Changes to a minibinder for an AIG2-like protein

The target was a gamma-glutamylcyclotransferase AIG2-like domain-containing protein from a Deltaproteobacteria bacterium.

Target sequence: MAERHPQDGDWIAFYGSLMRGQDGLGGLGIGDRLRFAGPCVLTGELYGRGHYPGLRHGDGRVAGELFALLDARVIETLDEFEGFDRNRPRDSLYLREYLPLALPENTSAWVYVYNYVPDAADRIPSGDWRAHLEARGTATK

Starting binder sequence: VIRFSDLSRREARRILKAGRAYRDGMSLEEVLRRYREESGDPDAEDQLRSLLENDPDVRRIFAA

Predicted complex (target, then binder):
């Protein structure tokens, strides 16, 4: 039973609040420790309500952004933001998993997978958080 | 109206922390007091009690 740990140079994929132009990444102050590498596509089903989305395993496609971890210690800040506790995965809001991407081919990345069962009505069928926000506007009032 | 999935990320993390403390042996009364203190909202205890009664995710978070 081998467990992979984040290392300098590993890929990480974001599909929600940590994408460029979203409100999560700027608030964490970690932009100089990540390098944007381009768009990516994850395999899974996207759900969301309010301010942030969650990816669940499944056969759908989810639009994301691929980053290199220039300094893998940034994962500690990301885990805190996402609510991942590696010593207590059942107490985590998201689980951090190392997963193959649908695109680019032959590429794997770290991904934060939502740890709870979302309401089916909150499914985002497009799999595209940025487009979802644009279609609904950013205010729900 | 308020469900676990409606909460902000920060609120959700507070509930996860509260559930972990409870499962690790802290009394519910102490958990609620700490949750109110961390939230700064005088209604926070009643809100968490309501989630515990009505929200399946929060019940699972507090379950052993």
């Amino acid at each position: 039973m081998a467990e992979r740990h984040p290392q300098d140079g590993d890929w990480i994929a974001f599909y929600g609040s940590l994408m460029r132009g979203q409100d999560g990444l700027g608030g964490l102050g970690i932009g100089d420790r990540l390098r944007f590498a381009g768009p990516c596509v994850l395999t899974g089903e996207l759900y969301g309500r309010g301010h942030y989305p969650g990816l669940r395993h499944g056969d759908g496609r989810v639009a994301g952004e691929l980053f290199a971890l220039l300094d893998a210690r940034v994962i500690e800040t990301l885990d805190e933001f996402e609510g991942f506790d590696r010593n207590r995965p059942r107490d985590s809001l998201y689980l951090r998993e190392y997963l193959p991407l649908a695109l680019p081919e032959n590429t794997s990345a770290w991904v934060y997978v939502y740890n709870y069962v979302p309401d089916a009505a909150d499914r985002i069928p497009s799999g595209d958080w940025r487009a979802h926000l644009e279609a609904r506007g950013t205010a729900t009032k | 109206v308020i469900r676990f999935s409606d909460l902000s990320r920060r609120e959700a993390r507070r509930i996860l922390k509260a559930g972990r403390a409870y499962r690790d042996g802290m009394s519910l009364e102490e958990v609620l007091r700490r949750y109110r203190e961390e939230s700064g909202d005088p209604d926070a205890e009643d809100q968490l009690r309501s989630l515990l009664e009505n929200d399946p995710d929060v019940r699972r978070i507090f379950a052993a």

All structures and binding outcomes here were predicted by computation, and none was measured in an assay.

1. The mutant carrying F4M, S8Q and R20L came out behind the starting design in the prediction, and could not be placed confidently on the target. The binder's loop residue Phe4 had packed against the target's Leu93 and Tyr116, while Ser8 only grazed Tyr52. Arg20, in helix 1, had formed a salt bridge with the target's Asp85, which leucine cannot do.

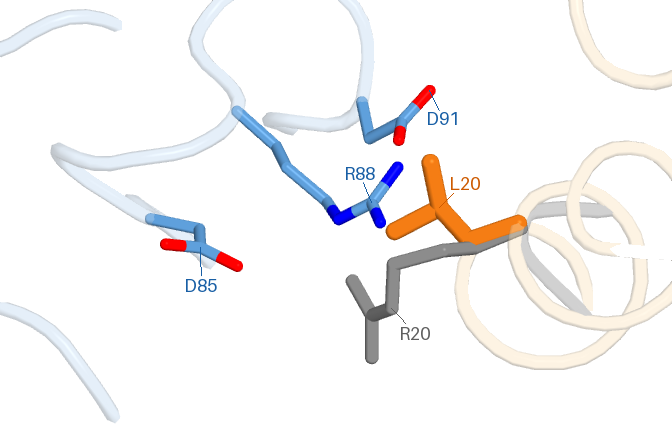
R20L, overlaid on the earlier pose, near Asp85, Arg88 and Asp91, with the old side chain gray, the new one orange and target residues blue. Dashes in these pictures mark polar contacts in a single prediction; the text goes by what most predictions agree on, which may be fewer bonds.

2. A12I with D57F gave a predicted loss, again without a reliable pose. Ala12 in helix 1 had rested on the target's Leu93, and Asp57 in helix 4 on its Tyr116. Both replacements were bulkier, so crowding was a possible cause.

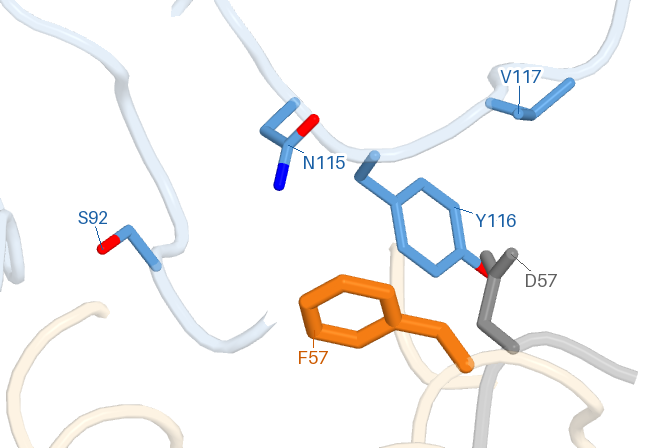
D57F beside the target's Ser92, Asn115, Tyr116 and Val117.

3. R13E with D24P weakened the modelled interaction and left the binding mode uncertain. In helix 1, Arg13 had hydrogen-bonded to the backbone of the target's Phe81, and Asp24 had paired with its Arg88. Glutamate cannot donate such a bond, and proline both removes a charge and tends to disrupt helices.

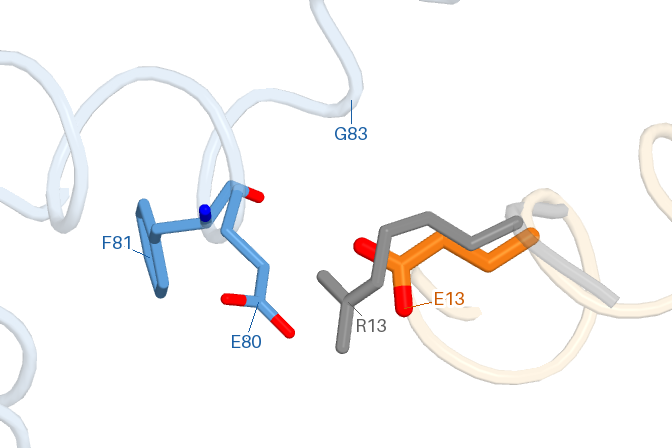
R13E beside the target's Glu80, Phe81 and Gly83.

4. R20V with D57Y left the prediction about level, so the starting design remained the running best. Val20 gave up the salt bridge to the target's Asp85 but packed on Arg88 and Asp91, without placing a positive charge beside Arg88. Tyr57 still lay against the target's Tyr116, showing that a ring could fit there.

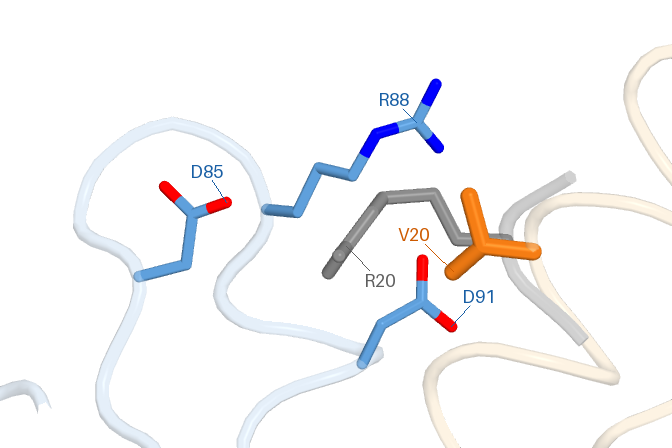
R20V among the target's Asp85, Arg88 and Asp91.

5. The combination of R3I, S5D and R9K scored below the running best in the prediction and had no dependable pose. Loop residue Arg3 had paired with the target's Asp119, while Ser5 had scarcely reached Arg49. Arg9, in helix 1, had engaged the target's Ser17, Tyr52, Phe81 and Glu82. Lysine kept the charge but lacked arginine's flat, hydrogen-bonding guanidinium group, which may have mattered.

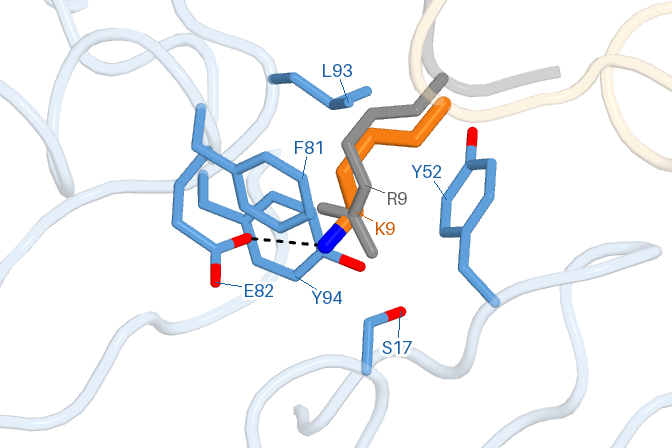
R9K near the target's Ser17, Tyr52, Phe81 and Glu82.

6. F4W with D24E was expected to enhance affinity, and this mutant became the running best. Trp4 retained the packing on the target's Leu93 and Tyr116 and added a hydrogen bond to Tyr114, something an indole can offer and a phenyl ring cannot. Glu24 preserved the salt bridge to the target's Arg88. Elsewhere, the binder's Arg23 settled against Arg90 and its Arg20 lost the pairing with Asp85. The new hydrogen bond was a plausible source of the gain, although neither change was tested alone.

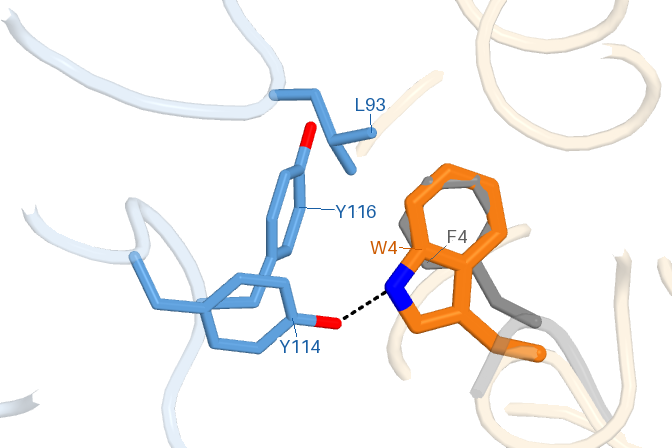
F4W beside the target's Leu93, Tyr114 and Tyr116.

7. R9D with R20M produced a large predicted loss and no trustworthy pose. Aspartate put a short, negative side chain where Arg9 had paired with the target's Glu82 and lain against Tyr52, Phe81 and Leu93, making repulsion and lost packing likely contributors. Met20 replaced an arginine that had rested on the target's Arg88 and Asp91.

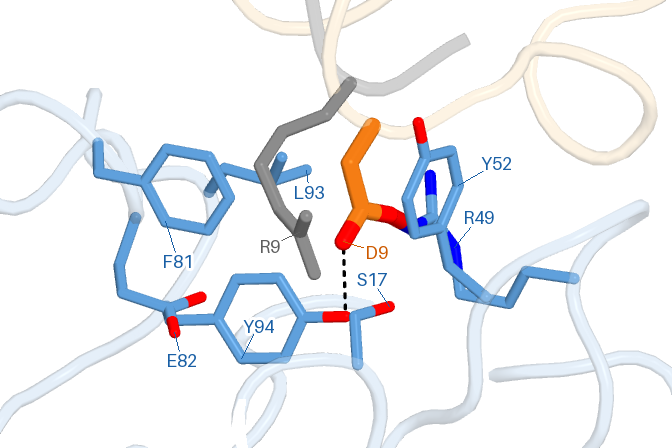
R9D near the target's Tyr52, Phe81, Glu82 and Leu93.

8. With D6Q, R13M and R23D, the modelled interaction got weaker. Gln6, in the loop, lost the salt bridge to the target's Arg49. Met13 packed on the target's Gly83 and Leu93 but no longer bonded to the Phe81 backbone, and Asp23, in helix 1, paired with Arg88 where Arg23 had paired with Asp91. The hydrogen bond from Trp4 to the target's Tyr114 also disappeared. New contacts elsewhere apparently did not compensate.

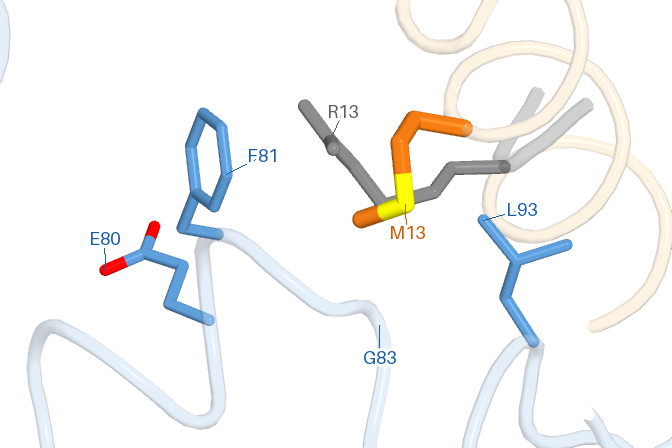
R13M beside the target's Glu80, Phe81, Gly83 and Leu93.

9. S5I with R13D came out far behind in the prediction, with no well-defined placement. Isoleucine added bulk where Ser5 had packed on the target's Arg49. Aspartate at 13, like glutamate earlier, probably suited the site poorly, since it brought negative charge toward the target's backbone carbonyls near Phe81.

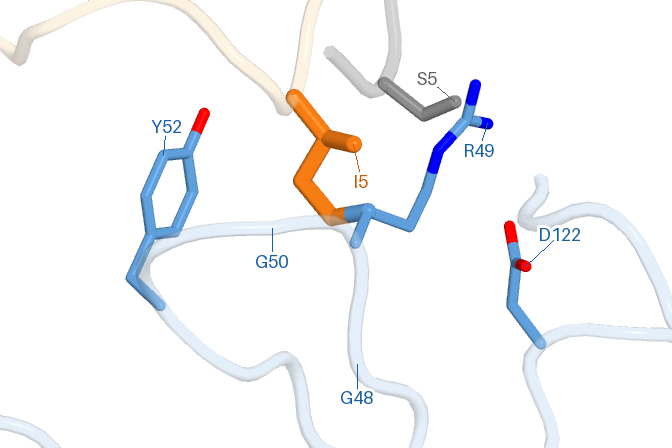
S5I near the target's Arg49, Gly50 and Tyr52.

10. W4M, L16R and R23E together made little predicted difference and were not retained. Met4 kept the target's Tyr116 but lost Leu93 and Tyr114. In helix 1, Arg16 traded leucine's packing on Leu93 for a hydrogen bond to Tyr116, while Glu23 paired with the target's Arg88 in place of Asp91. These bonds, with new ones from helix 4 to the target's backbone, may have offset the losses.

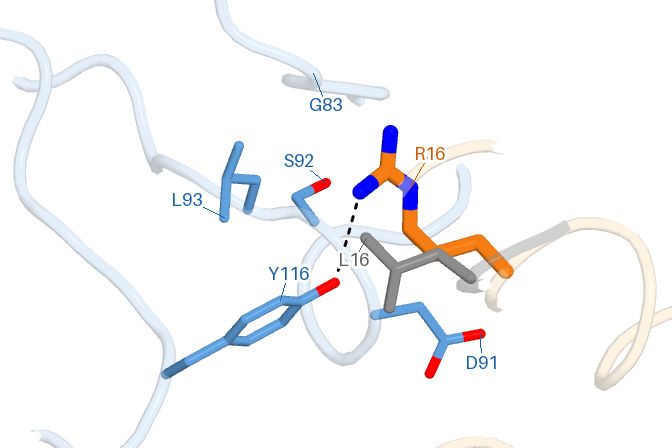
L16R near the target's Asp91, Leu93 and Tyr116.

11. S5L, S8T and L16Y were expected to reduce affinity sharply, and the mutant's pose was unresolved. Leu16 had fitted against the target's Asp91 and Leu93, Ser5 against Arg49, and Ser8 lightly against Tyr52. Every side chain grew, but the old contacts did not reveal which change was harmful.

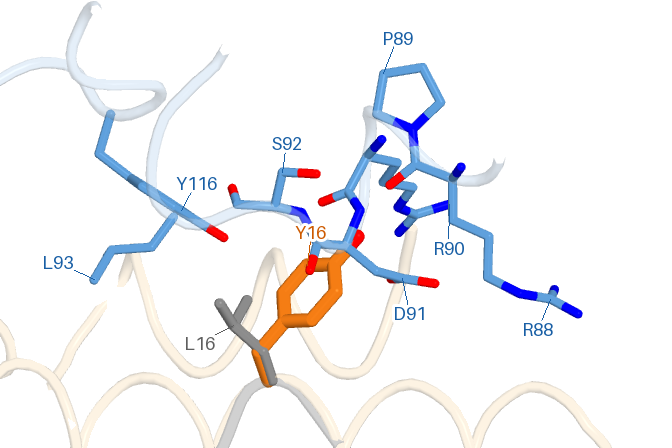
L16Y, overlaid on the earlier pose, near the target's Asp91, Ser92, Leu93 and Tyr116.

12. R20N with R60E scored far below the running best in the prediction, and no convincing complex emerged. Asparagine, a poor helix former, replaced the long Arg20 that had lain on the target's Arg88 and Asp91. Arg60, in helix 4, had bonded to the target's Arg90 through its backbone, which glutamate could also do. With valine tolerated at 20 earlier, the contacts did not readily explain so large a drop.

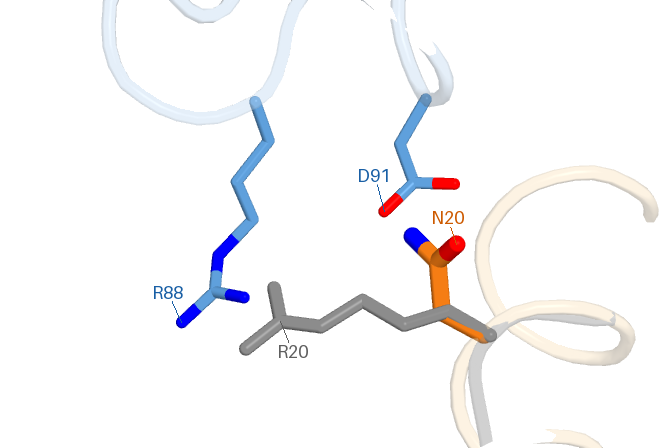
R20N, overlaid on the earlier pose, beside the target's Arg88 and Asp91.

13. A large predicted loss followed R9M, R23E and D57F, along with an uncertain pose. Methionine could imitate the packing of Arg9 but not its salt bridge to the target's Glu82. Glu23 had been tolerated in mutant 10, so suspicion fell more on Met9 or on Phe57, which replaced the aspartate resting on the target's Tyr116.

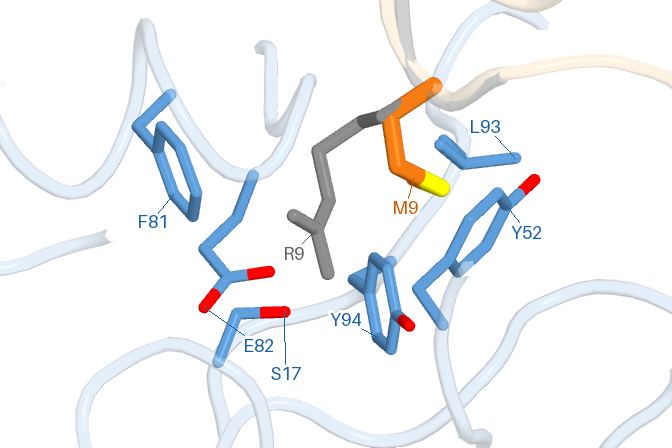
R9M, overlaid on the earlier pose, near the target's Tyr52, Phe81 and Glu82.

14. L16W with I61S made the modelled interaction much weaker, and the binder found no clear position. Tryptophan may have been too large for the place Leu16 occupied against the target's Asp91 and Leu93. Serine, in helix 4, removed the hydrophobic side chain with which Ile61 had packed on the target's Tyr116.

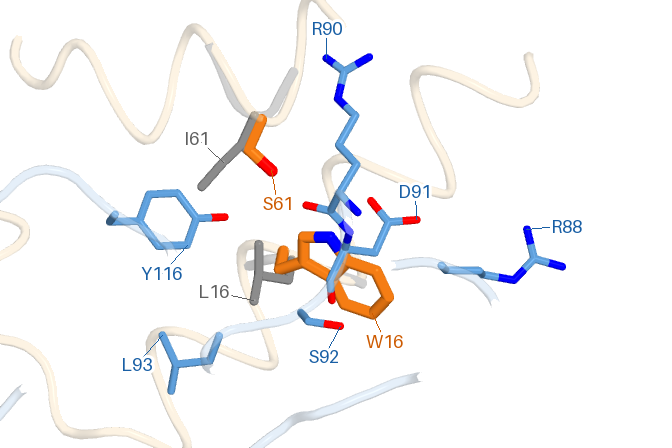
L16W and I61S, overlaid on the earlier pose, near the target's Asp91, Leu93 and Tyr116.

15. The mutant with D6H, A12K and L16Y fell far behind in the prediction and lacked a credible pose. His6 removed the acid that had paired with the target's Arg49. Lys12 and Tyr16 put larger, more polar side chains where alanine and leucine had met the target's Leu93, probably a poor match for that hydrophobic spot.

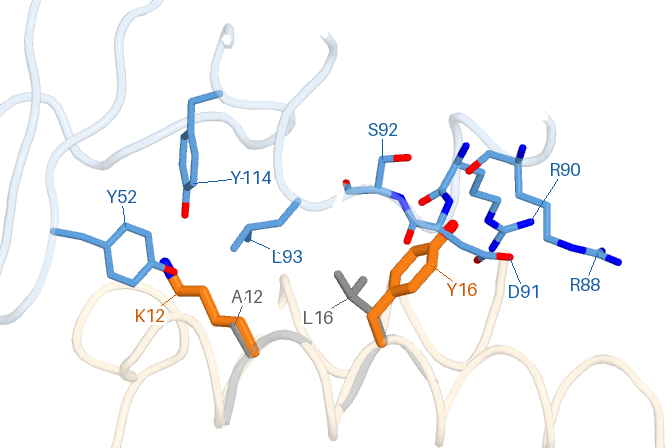
L16Y and A12K, overlaid on the earlier pose, around the target's Asp91, Ser92 and Leu93.

16. R13M, L16F and E24W gave a predicted loss. Phe16 packed on the target's Ser92, Leu93 and Tyr116, and Trp24 lay on Arg88 and hydrogen-bonded to Asp91. However, the salt bridge from position 24 was gone, Met13 could not bond to the target's Phe81 backbone, and the binder's Arg3 left Arg49 and Asp119. The added packing and new salt bridges elsewhere seemed insufficient to make up for this.

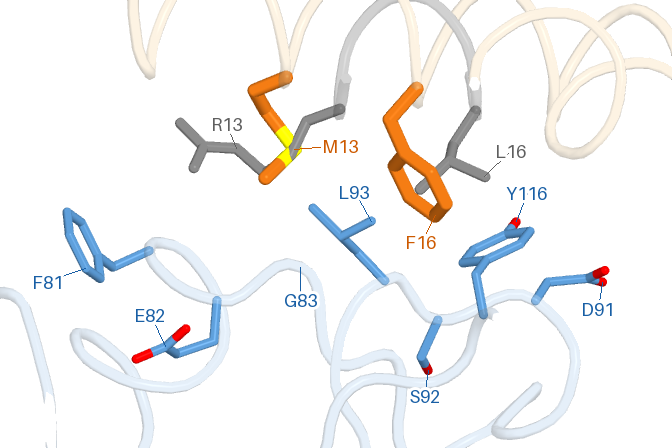
L16F and R13M near the target's Phe81, Gly83, Leu93 and Tyr116.

17. R13K with Y22H brought a large predicted gain, making this mutant the running best. Lys13 stayed against the target's Gly83 and hydrogen-bonded to the backbone of Glu80 as well as Phe81. These residues end a helix, where exposed carbonyls suit a positively charged amino group. Position 22, in helix 1, had no lasting target contact before or after, so Lys13 was the likelier cause, although an indirect effect of His22 remained possible. The gain came even though Glu24 lost its salt bridge to the target's Arg88.

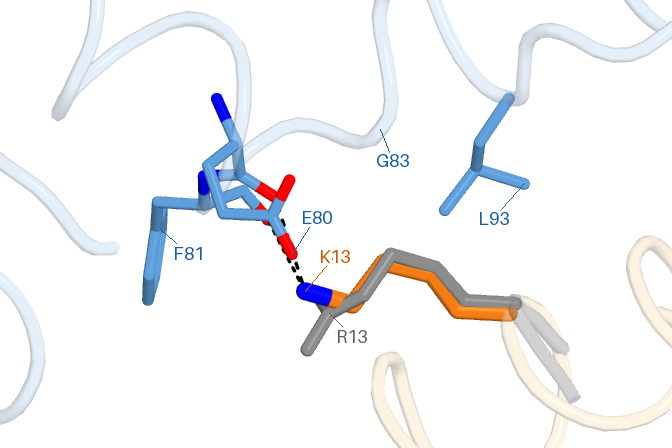
R13K beside the target's Glu80, Phe81, Gly83 and Leu93.

18. S5G, S8T and D57T came out ahead in the prediction and were carried into the running best. Gly5 only brushed the target's Arg49 and Gly50, while Thr8 and Thr57 kept their predecessors' packing on His51 and Tyr116, respectively. The binder's Asp6 gained a backbone hydrogen bond to His51, and its Leu16 shifted from Asp91 to Tyr116. Glycine may have let the loop settle more favorably, but its contribution was not isolated.

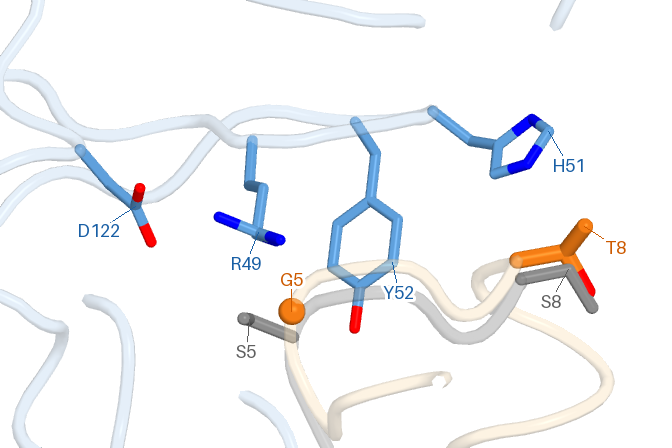
S5G and S8T near the target's Arg49, His51 and Tyr52.

19. L16K with A63E scored far below the running best in the prediction. Lys16 still packed on the target's Leu93 and Tyr116, reached Ser92 and hydrogen-bonded to the Asp91 backbone. Glu63, in the terminal loop, kept alanine's backbone bond to the target's Arg90, while Lys13 slipped off Gly83. Partly burying the charge of Lys16 may have been costly, but arginine had been tolerated there in mutant 10, and the contacts did not explain the size of the loss.

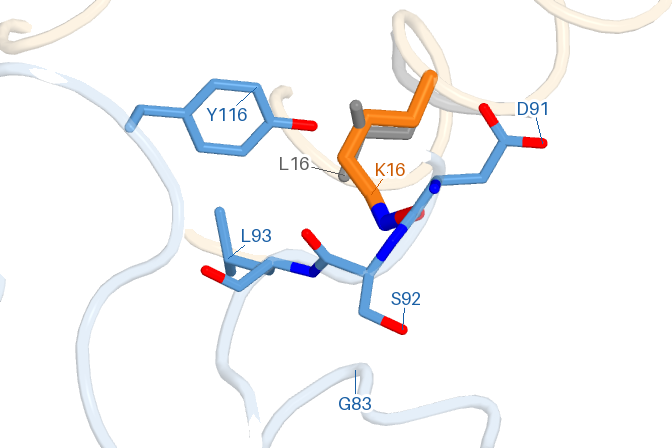
L16K near the target's Asp91, Ser92, Leu93 and Tyr116.

The best design overall was mutant 18, carrying F4W, S5G, S8T, R13K, Y22H, D24E and D57T. It came out far ahead of the starting design in the prediction, with a confidently modelled interface.

Final binder sequence: VIRWGDLTRREAKRILKAGRAHREGMSLEEVLRRYREESGDPDAEDQLRSLLENDPTVRRIFAA

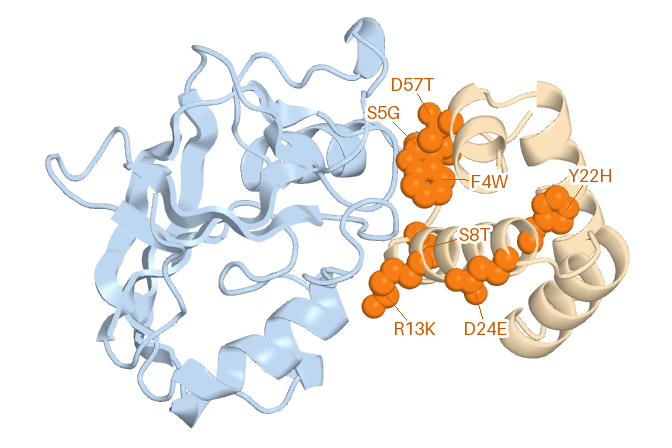
The final complex, with the target pale blue, the binder pale orange and side chains that differ from the start as orange spheres.

The predictions favored covering the target's Leu93 and Tyr116 with the binder's Trp4, a small Ala12, an aliphatic Leu16, Thr57 and Ile61, with tryptophan also bonding to Tyr114. They favored positive hydrogen-bond donors on helix 1: Arg9 for the target's Ser17 and Glu82, and Lys13 for the backbone of Glu80 and Phe81. In the binder's first loop, they favored Arg3 opposite Asp119, an acidic Asp6 opposite Arg49, and little or no side chain at 5. Arg20 and Arg23 lay along the target's Arg88, Arg90 and Asp91, but each could be replaced in some combinations.

Because changes always came in groups, the cautions are inferences. The predictions argued against replacing Arg9, placing an acid or methionine at 13, adding bulk at 5 or 12, removing the acid at 6, and putting an aromatic residue or lysine at 16.